Designing a nanobody against ubiquitin-related modifier 1

The target is ubiquitin-related modifier 1, a small ubiquitin-like protein, here from fungi of the Leotiomyceta. The site is a face of hydrophobic strands, bordered by loops, an acidic stretch and the C-terminal tail.

Target sequence: MHQVETVSAAPASLGSSDQDNATQQAPSLNIVVEFSGGLEMLFADRRRLQLTVPKSDDRGKPLTIAALIDHLCQHEMNDGRKDLFVLDGHLRPGILVLINDADWELEGEEAYEVQSGDNVLFVSTLHGG

Starting nanobody: QVQLVESGGGLVQPGGSLRLSCAASGFTFTEYNSSWVRQAPGEGFEWVSSINVDGIVLDGDSAKGRFTTSRDDAKNTLYLQMSNLQPEDTGVYYCATVSASPGGRNSTSWGQGTQVTVSS

Predicted complex (target, then binder):
């Protein structure tokens, strides 16, 4: 019985299994990122993204909100107006950030270490509503 | 010191209307981006609407067609006019501001919230 079908079932887990890839960076986080206030225009009008991201970088540094923002700009944004989201290397002033329903100022802002299951909401007031 | 005080919540029947206010002291709304967010019982926060320093309003899906956000700069007060309220609009409504100053960081201020209850 156990022989089963293990087969197939298990692997489809995702990502094909993180084990399969050569990176081995294996550990990853599953998080939700939401955009409101017009920011979704920068991301093909996707208001809610379910993301699988590496838990740490090549040097073992944990994924922070700063690194998440960079990931979003590099891998998810498909609009050239990056400065509506990031300005001078930081999140553009005027964007509200909630991490699991808490203001990111209470959680450490850019330095907050992202955890699997986190929900991160960015709210701006871009036109485009 | 910045303070935000929401008021105007209450109990209303489905289809009813309420006007929420958010009075600010210690700053002026014309220098901040401001938002209404709400939290239903047992749920996370939901963005309702925002108004930027230039007075441009963006509405979330829950607000379109039913809620109107405005700002009275002379009274330094932000408003949310809600109409055709339904039970799913029940929750605590907060106003929040985020500094939009050049060179500034995303420093925020929040009110304590005002309860809106829609039930028959």
């Amino acid at each position: 019985m156990h022989q089963v079908e293990t087969v197939s079932a298990a692997p489809a887990s995702l990502g094909s299994s993180d084990q399969d890839n050569a990176t081995q960076q294996a550990p990853s986080l599953n998080i939700v990122v939401e955009f409101s206030g017009g920011l979704e225009m920068l991301f093909a009008d996707r208001r809610r993204l379910q993301l699988t991201v590496p838990k740490s970088d090549d040097r073992g540094k944990p994924l922070t909100i700063a690194a998440l923002i960079d990931h979003l700009c590099q891998h998810e944004m498909n609009d050239g107006r990056k400065d509506l989201f990031v300005l001078d290397g930081h999140l553009r002033p005027g964007i509200l950030v909630l991490i699991n329903d808490a203001d990111w100022e209470l959680e450490g802002e850019e330095a907050y270490e992202v955890q699997s299951g986190d929900n991160v909401l960015f709210v701006s007031t871009l036109h485009g509503g | 010191q910045v303070q935000l005080v929401e008021s105007g919540g209450g109990l209303v029947q489905p289809g009813g209307s309420l006007r929420l206010s958010c009075a600010a002291s210690g700053f002026t709304f014309t220098e901040y981006n401001s938002s209404w967010v709400r939290q239903a019982p047992g749920e996370g926060f939901e963005w309702v609407s925002s108004i930027n320093v230039d007075g441009i309003v963006l509405d979330g899906d829950s607000a379109k067609g039913r809620f109107t956000t405005s700002r009275d700069d002379a009274k330094n007060t932000l408003y949310l006019q809600m109409s055709n309220l339904q039970p799913e609009d029940t929750g605590v409504y907060y106003c929040a501001t985020v500094s939009a100053s050049p060179g500034g960081r995303n420093s925020t201020s929040w009110g304590q919230g005002t309860q809106v209850t829609v039930s028959s």

Nothing here is measured: all structures and effects on binding come from a model. Residues are numbered sequentially along each chain, not by an antibody scheme. Every edit is to the nanobody, and each mutant is built from and compared with the working design, the best so far.

1. What does Thr108→Gln in CDR3 do? Result: Computed binding goes up, and this becomes the working design. Threonine lies against the target's Leu96 and hydrogen-bonds to Asp103 and Glu105. Glutamine keeps most of this, trading the side-chain bond to Glu105 for one to the backbone of the target's Val97. Its longer reach may help, although the nanobody's Trp110 loses a hydrogen bond to the target's Asp103.

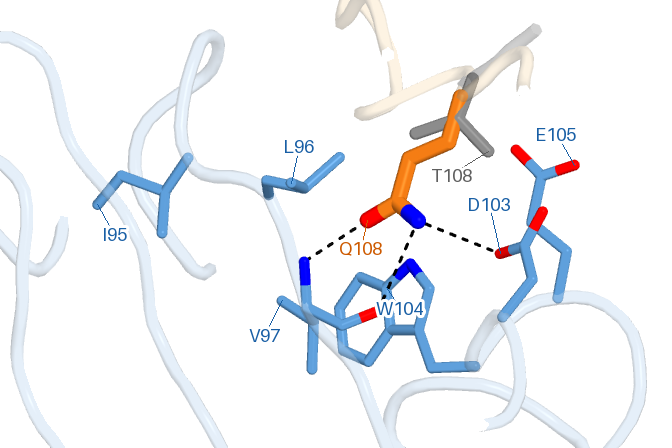
Thr108→Gln near the target's Leu96, Val97, Asp103 and Glu105, with the old side chain gray, the new one orange and target residues blue. These views use one predicted model apiece and draw its polar contacts as dashes; only those that persist from model to model count as bonds in the text.

2. How do Thr97→Ser and Arg105→Asn in CDR3 fare? Result: Predicted binding is essentially unchanged, and the working design stays. Thr97 only grazes the target's Leu96, and neither Arg105 nor either replacement makes a lasting contact, which probably explains the tolerance.

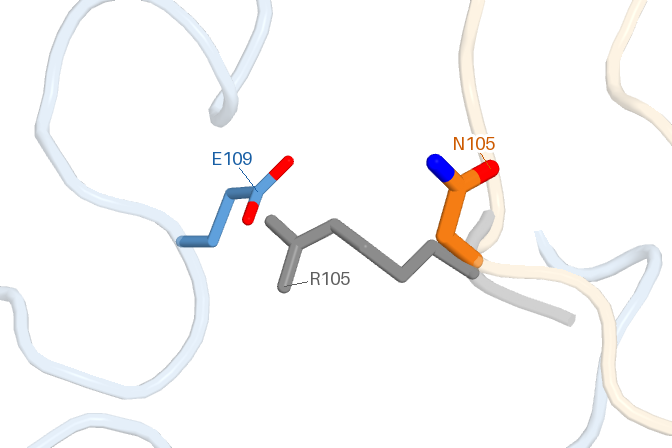
Arg105→Asn, with the target's Glu109.

3. What follows from Leu58→Ser in CDR2 with Gln108→Val in CDR3? Result: The pair is strongly disfavored by the calculation and is dropped. Leu58 had rested on the target's Gly37, Thr125 and Leu126. Serine offers less hydrophobic surface, and valine cannot make glutamine's side-chain hydrogen bonds. Either could matter, but the mutant has no reliable pose to inspect.

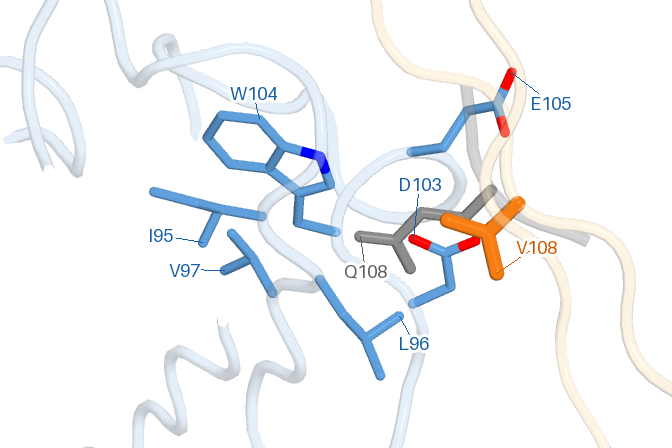
Gln108→Val, with the target's Leu96, Val97, Asp103 and Glu105.

4. What about Ser35→Met in CDR1 with Asn106→His in CDR3? Result: Together they are predicted to boost binding, and both are carried forward. Serine just brushes the target's Val123, whereas methionine packs against both Val123 and Leu96. Histidine keeps asparagine's hydrogen bond to the target's Ile95 backbone, gives up Arg92 and Pro93, and leans on Trp104. The nanobody's Trp110 also regains its bond to the target's Asp103. Added packing may help, but neither edit can be credited alone.

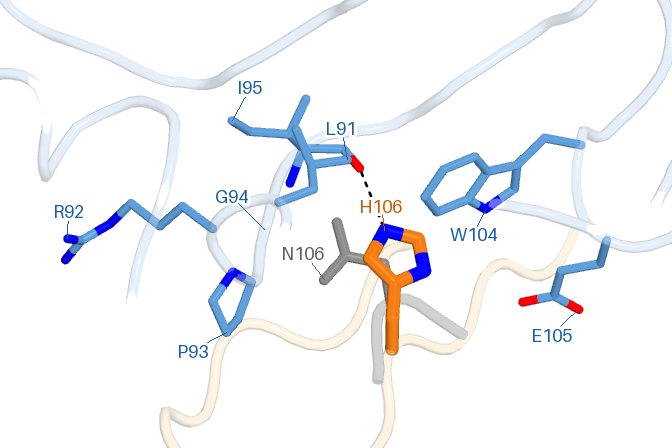
Asn106→His, with the target's Arg92, Pro93, Ile95 and Trp104.

5. What happens with Ser50→Ile and Ile56→Met in CDR2, plus Ser101→Pro and Pro102→Asp in CDR3? Result: Computed binding goes down sharply, so none is kept. Originally, Ser50 meets the target's Thr125, Ile56 meets His127, and the CDR3 pair skims Pro93. Moving a proline could reshape the loop, but with no dependable pose the cause remains open.

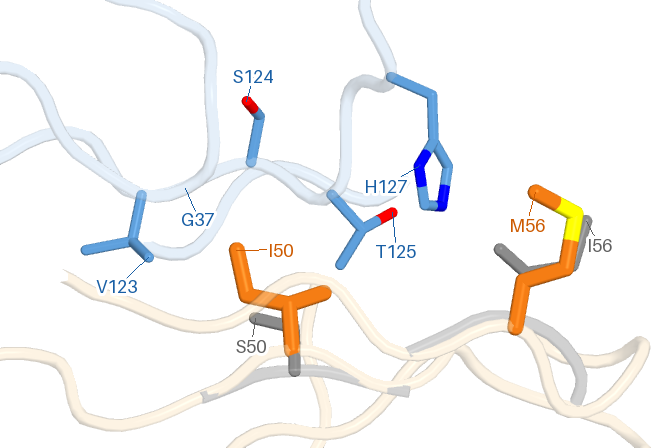
Ser50→Ile and Ile56→Met laid onto the earlier design's pose, with the target's Thr125 and His127.

6. How does the design respond to Ser50→Thr in CDR2 and Thr97→Leu in CDR3? Result: The calculation shows no clear preference, and the working design stands. Threonine, still small and polar, sits against the target's Thr125 as serine does. Leu97 finds no stable partner, again suggesting that this side chain matters little.

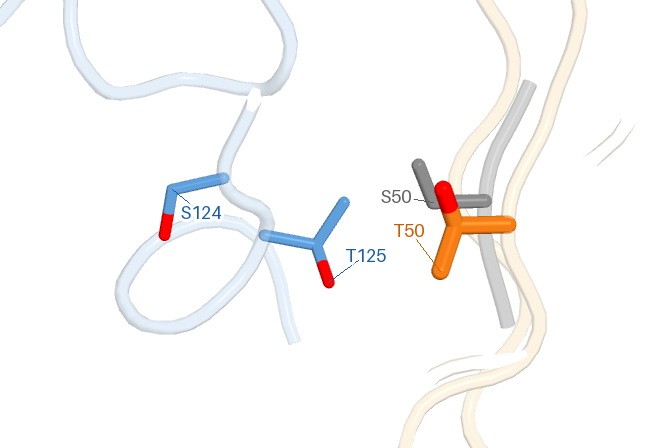
Ser50→Thr, with the target's Ser124 and Thr125.

7. What is the effect of Gln108→Lys alone? Result: Predicted binding is weaker, so glutamine stays. Lysine forms salt bridges with the target's Asp103 and Glu105 but loses glutamine's hydrogen bonds, including those to Val97 and Trp104. Contacts with the target's Gly37, Gly94 and Ile95 also lapse. Charge pairing apparently cannot replace a neutral group that both donates and accepts hydrogen bonds.

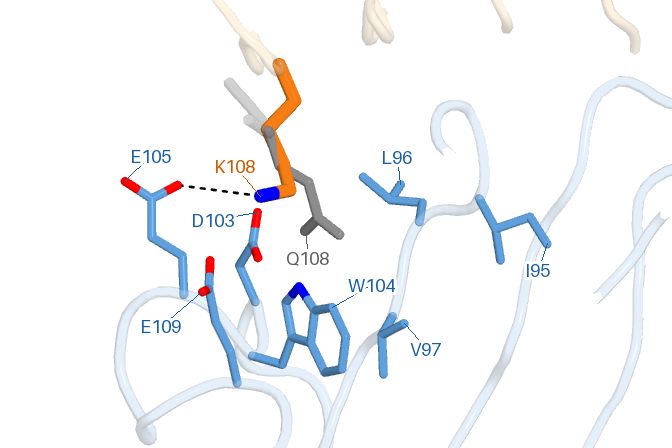
Gln108→Lys, with the target's Val97, Asp103, Trp104 and Glu105.

8. What do Ser99→Glu and Ser107→Lys in CDR3 do? Result: Computed binding holds about level, and neither is adopted. Position 99 bonds to the target's Gly94 backbone to backbone, which glutamate does as serine did. Lys107 turns a glancing contact with the target's Glu105 into a salt bridge. However, the nanobody's His106 changes backbone partners, and its Gln108 and Trp110 each lose a hydrogen bond, so gains and losses may cancel.

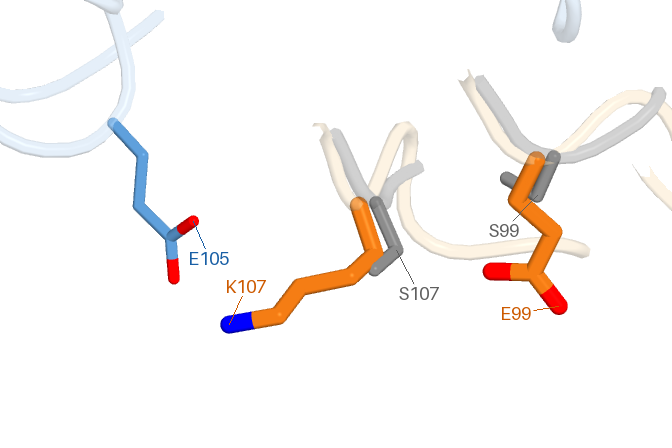
Ser99→Glu and Ser107→Lys, with the target's Glu105.

9. What does the reversal Gln108→Thr do at this stage? Result: Predicted binding hardly moves, and glutamine is retained. Threonine hydrogen-bonds to the target's Asp103 and Glu105, while giving up Leu96, Val97 and Trp104. Glutamine's earlier advantage thus seems to depend on the surrounding sequence, and either neutral polar residue serves here.

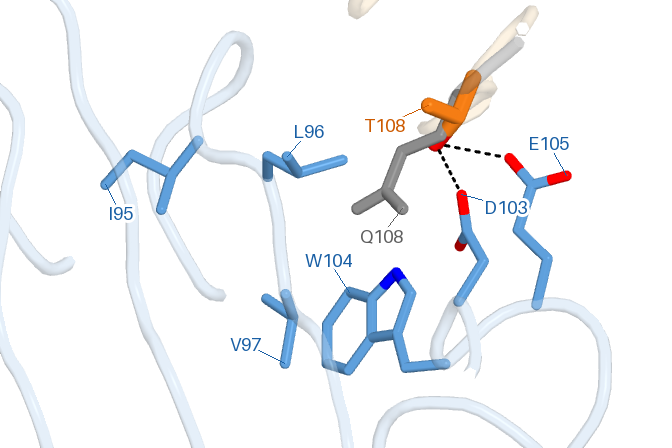
Gln108→Thr, with the target's Val97, Asp103, Trp104 and Glu105.

10. How do Thr97→Ala, Ser101→His, His106→Gly and Ser107→Ile, all in CDR3, fare? Result: They are predicted to diminish binding greatly and are discarded. Glycine loses histidine's hold on the target's Ile95 and Trp104, while the other three positions have little contact before or after. The nanobody's Gln108 also loses its bonds to the target's Val97 and Asp103. A loosened loop is plausible, though no edit is isolated.

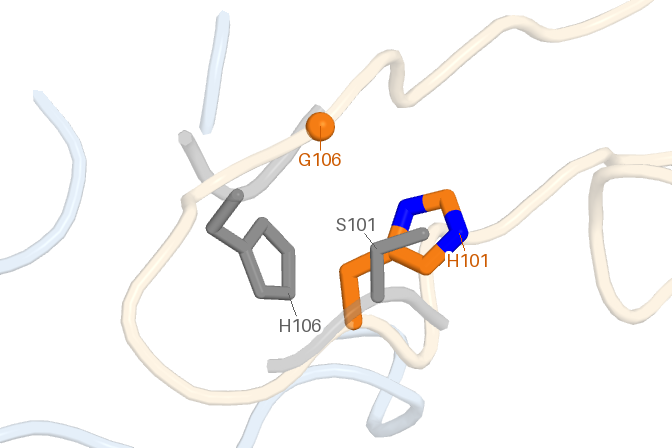
His106→Gly and Ser101→His, with the old nanobody laid onto the new pose and no target residue near enough to draw.

11. What comes of Ser50→Asn and Ile56→Arg in CDR2, with Pro102→Leu and Ser107→Leu in CDR3? Result: Predicted binding is much weaker, and the working design is unchanged. Asn50 adds a hydrogen bond to the target's Ser124 backbone, Arg56 keeps contact with His127, Leu102 reaches Leu87, and Leu107 has no steady partner. Elsewhere, contacts with the target's Gly37, Gly94 and Glu105 are lost. The local gains may come at the expense of overall fit.

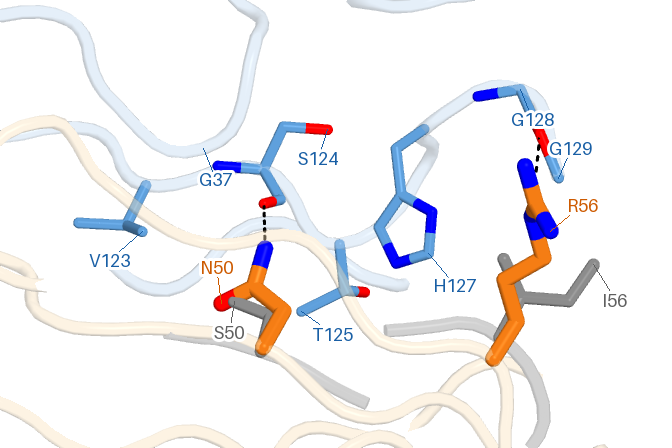
Ser50→Asn and Ile56→Arg, with the target's Ser124, Thr125 and His127.

12. What about Ser34→His and Met35→Ser in CDR1, with Ala100→Pro and Gly103→Ser in CDR3? Result: Computed binding goes up by a wide margin, giving a new working design. The edited residues' contacts do not explain this: positions 34 and 103 have no lasting partners, Pro100 only brushes the target, and Ser35 surrenders methionine's packing on the target's Leu96 and Val123. Elsewhere, despite some losses, the nanobody's Asn33, Gln39 and Ile56 gain hydrogen bonds to the target's Thr125, Asp101 and His127, respectively. Proline and the removal of a glycine may stiffen CDR3 and reseat the nanobody.

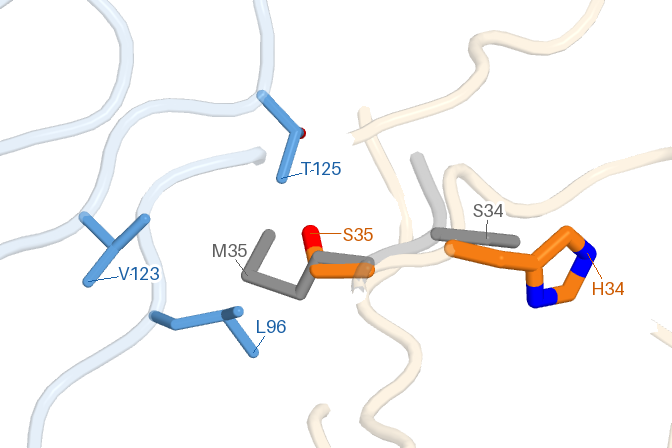
Met35→Ser and Ser34→His, with the target's Leu96, Val123 and Thr125.

13. What happens with Asn33→Ser in CDR1 and Pro102→Asp in CDR3? Result: The calculation heavily disfavors the pair, which is set aside. Serine keeps a hydrogen bond to the target's Thr125 but loses asparagine's second, to that residue's backbone. Asp102 loses proline's light touch on the target's Leu87 and Pro93. CDR2 also loses backbone bonds to the target's His127, suggesting a poorer grip on the tail.

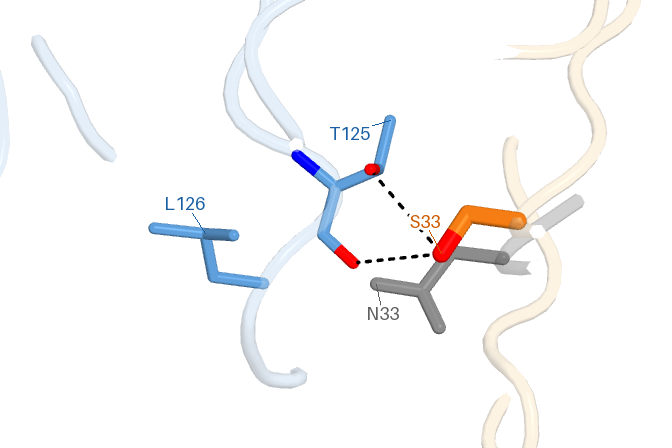
Asn33→Ser, with the target's Thr125 and Leu126.

14. How does Leu58→Ile in CDR2 fare alongside Val98→Gly, Pro102→Ala and His106→Tyr in CDR3? Result: Computed binding goes down steeply, and the edits are rejected. In the working design, Leu58 holds the target's His127, Val98 covers Gly94, Leu96 and Thr125, Pro102 skims Leu87 and Pro93, and His106 bonds to Ile95 and Trp104. Glycine could leave a cavity and tyrosine could crowd the loop, but the pose is too uncertain to tell.

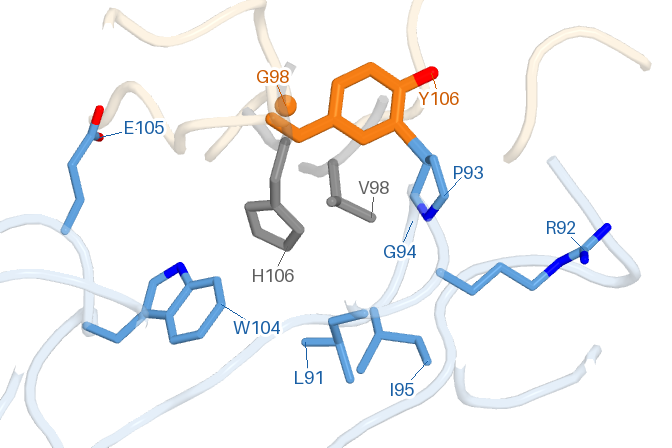
His106→Tyr and Val98→Gly, with the target's Gly94, Ile95 and Trp104.

15. What do Ser50→Leu and Ile56→Asn in CDR2 do with Pro102→Tyr and Ser109→His in CDR3? Result: This mutant is predicted to diminish binding substantially and is not kept. Leu50 and Tyr102 pack more closely on the target's Thr125 and Pro93, while position 109 shifts its faint contact from Asp103 to Glu105. Asn56 loses isoleucine's packing and backbone bond at the target's His127, and the nanobody's Leu58 loses its bond there too. Its Trp110 also leaves the target's Leu96. These losses probably outweigh the gains.

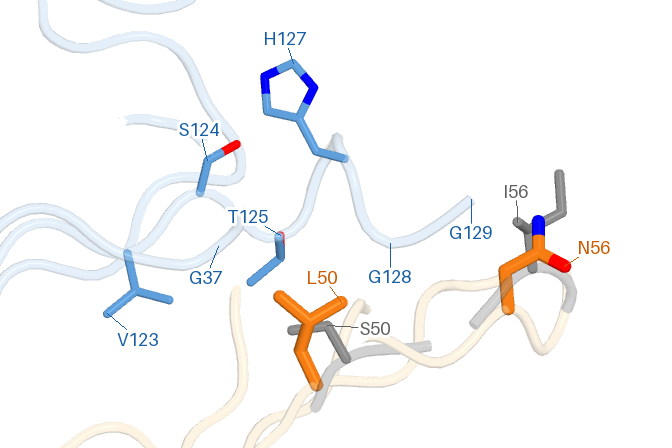
Ser50→Leu and Ile56→Asn, with the target's Thr125, His127 and Gly128.

The best design overall is mutant 12, which carries Ser34→His, Ala100→Pro, Gly103→Ser, Asn106→His and Thr108→Gln. Its predicted binding is far stronger than the starting nanobody's, and its interface is modelled with confidence.

Final nanobody: QVQLVESGGGLVQPGGSLRLSCAASGFTFTEYNHSWVRQAPGEGFEWVSSINVDGIVLDGDSAKGRFTTSRDDAKNTLYLQMSNLQPEDTGVYYCATVSPSPSGRHSQSWGQGTQVTVSS

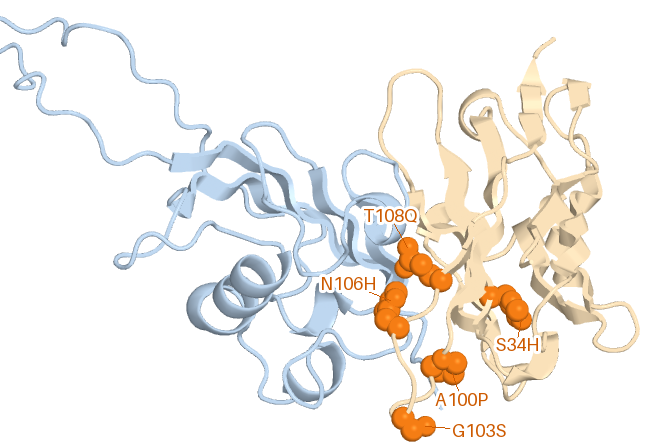
The final complex, with the target pale blue, the nanobody pale orange and side chains that differ from the start as orange spheres.

For this target, the predictions favor hydrophobic cover ringed by hydrogen bonds. The nanobody's Phe45, Trp47, Ala96, Val98 and Trp110 cover the target's Leu96, Leu98 and Val123. Its Asn33, Asn52, Ile56 and Leu58 hold the target's tail at Thr125 and His127, and its His106 engages the target's Ile95 and Trp104. Position 108 suits a neutral polar residue, glutamine or threonine, facing the target's Asp103 and Glu105. The nanobody's Asp61 and Arg105 form salt bridges with the target's Arg47 and Glu109.

The predictions also favor keeping nanobody position 50 small and polar and retaining Ile56 and Pro102, though that evidence comes only from combined edits. Positions 97 and 99 appear tolerant. They disfavor lysine at 108, and they caution against stripping side chains from 98 or 106, or adding a local contact at the cost of the wider hydrogen-bond network.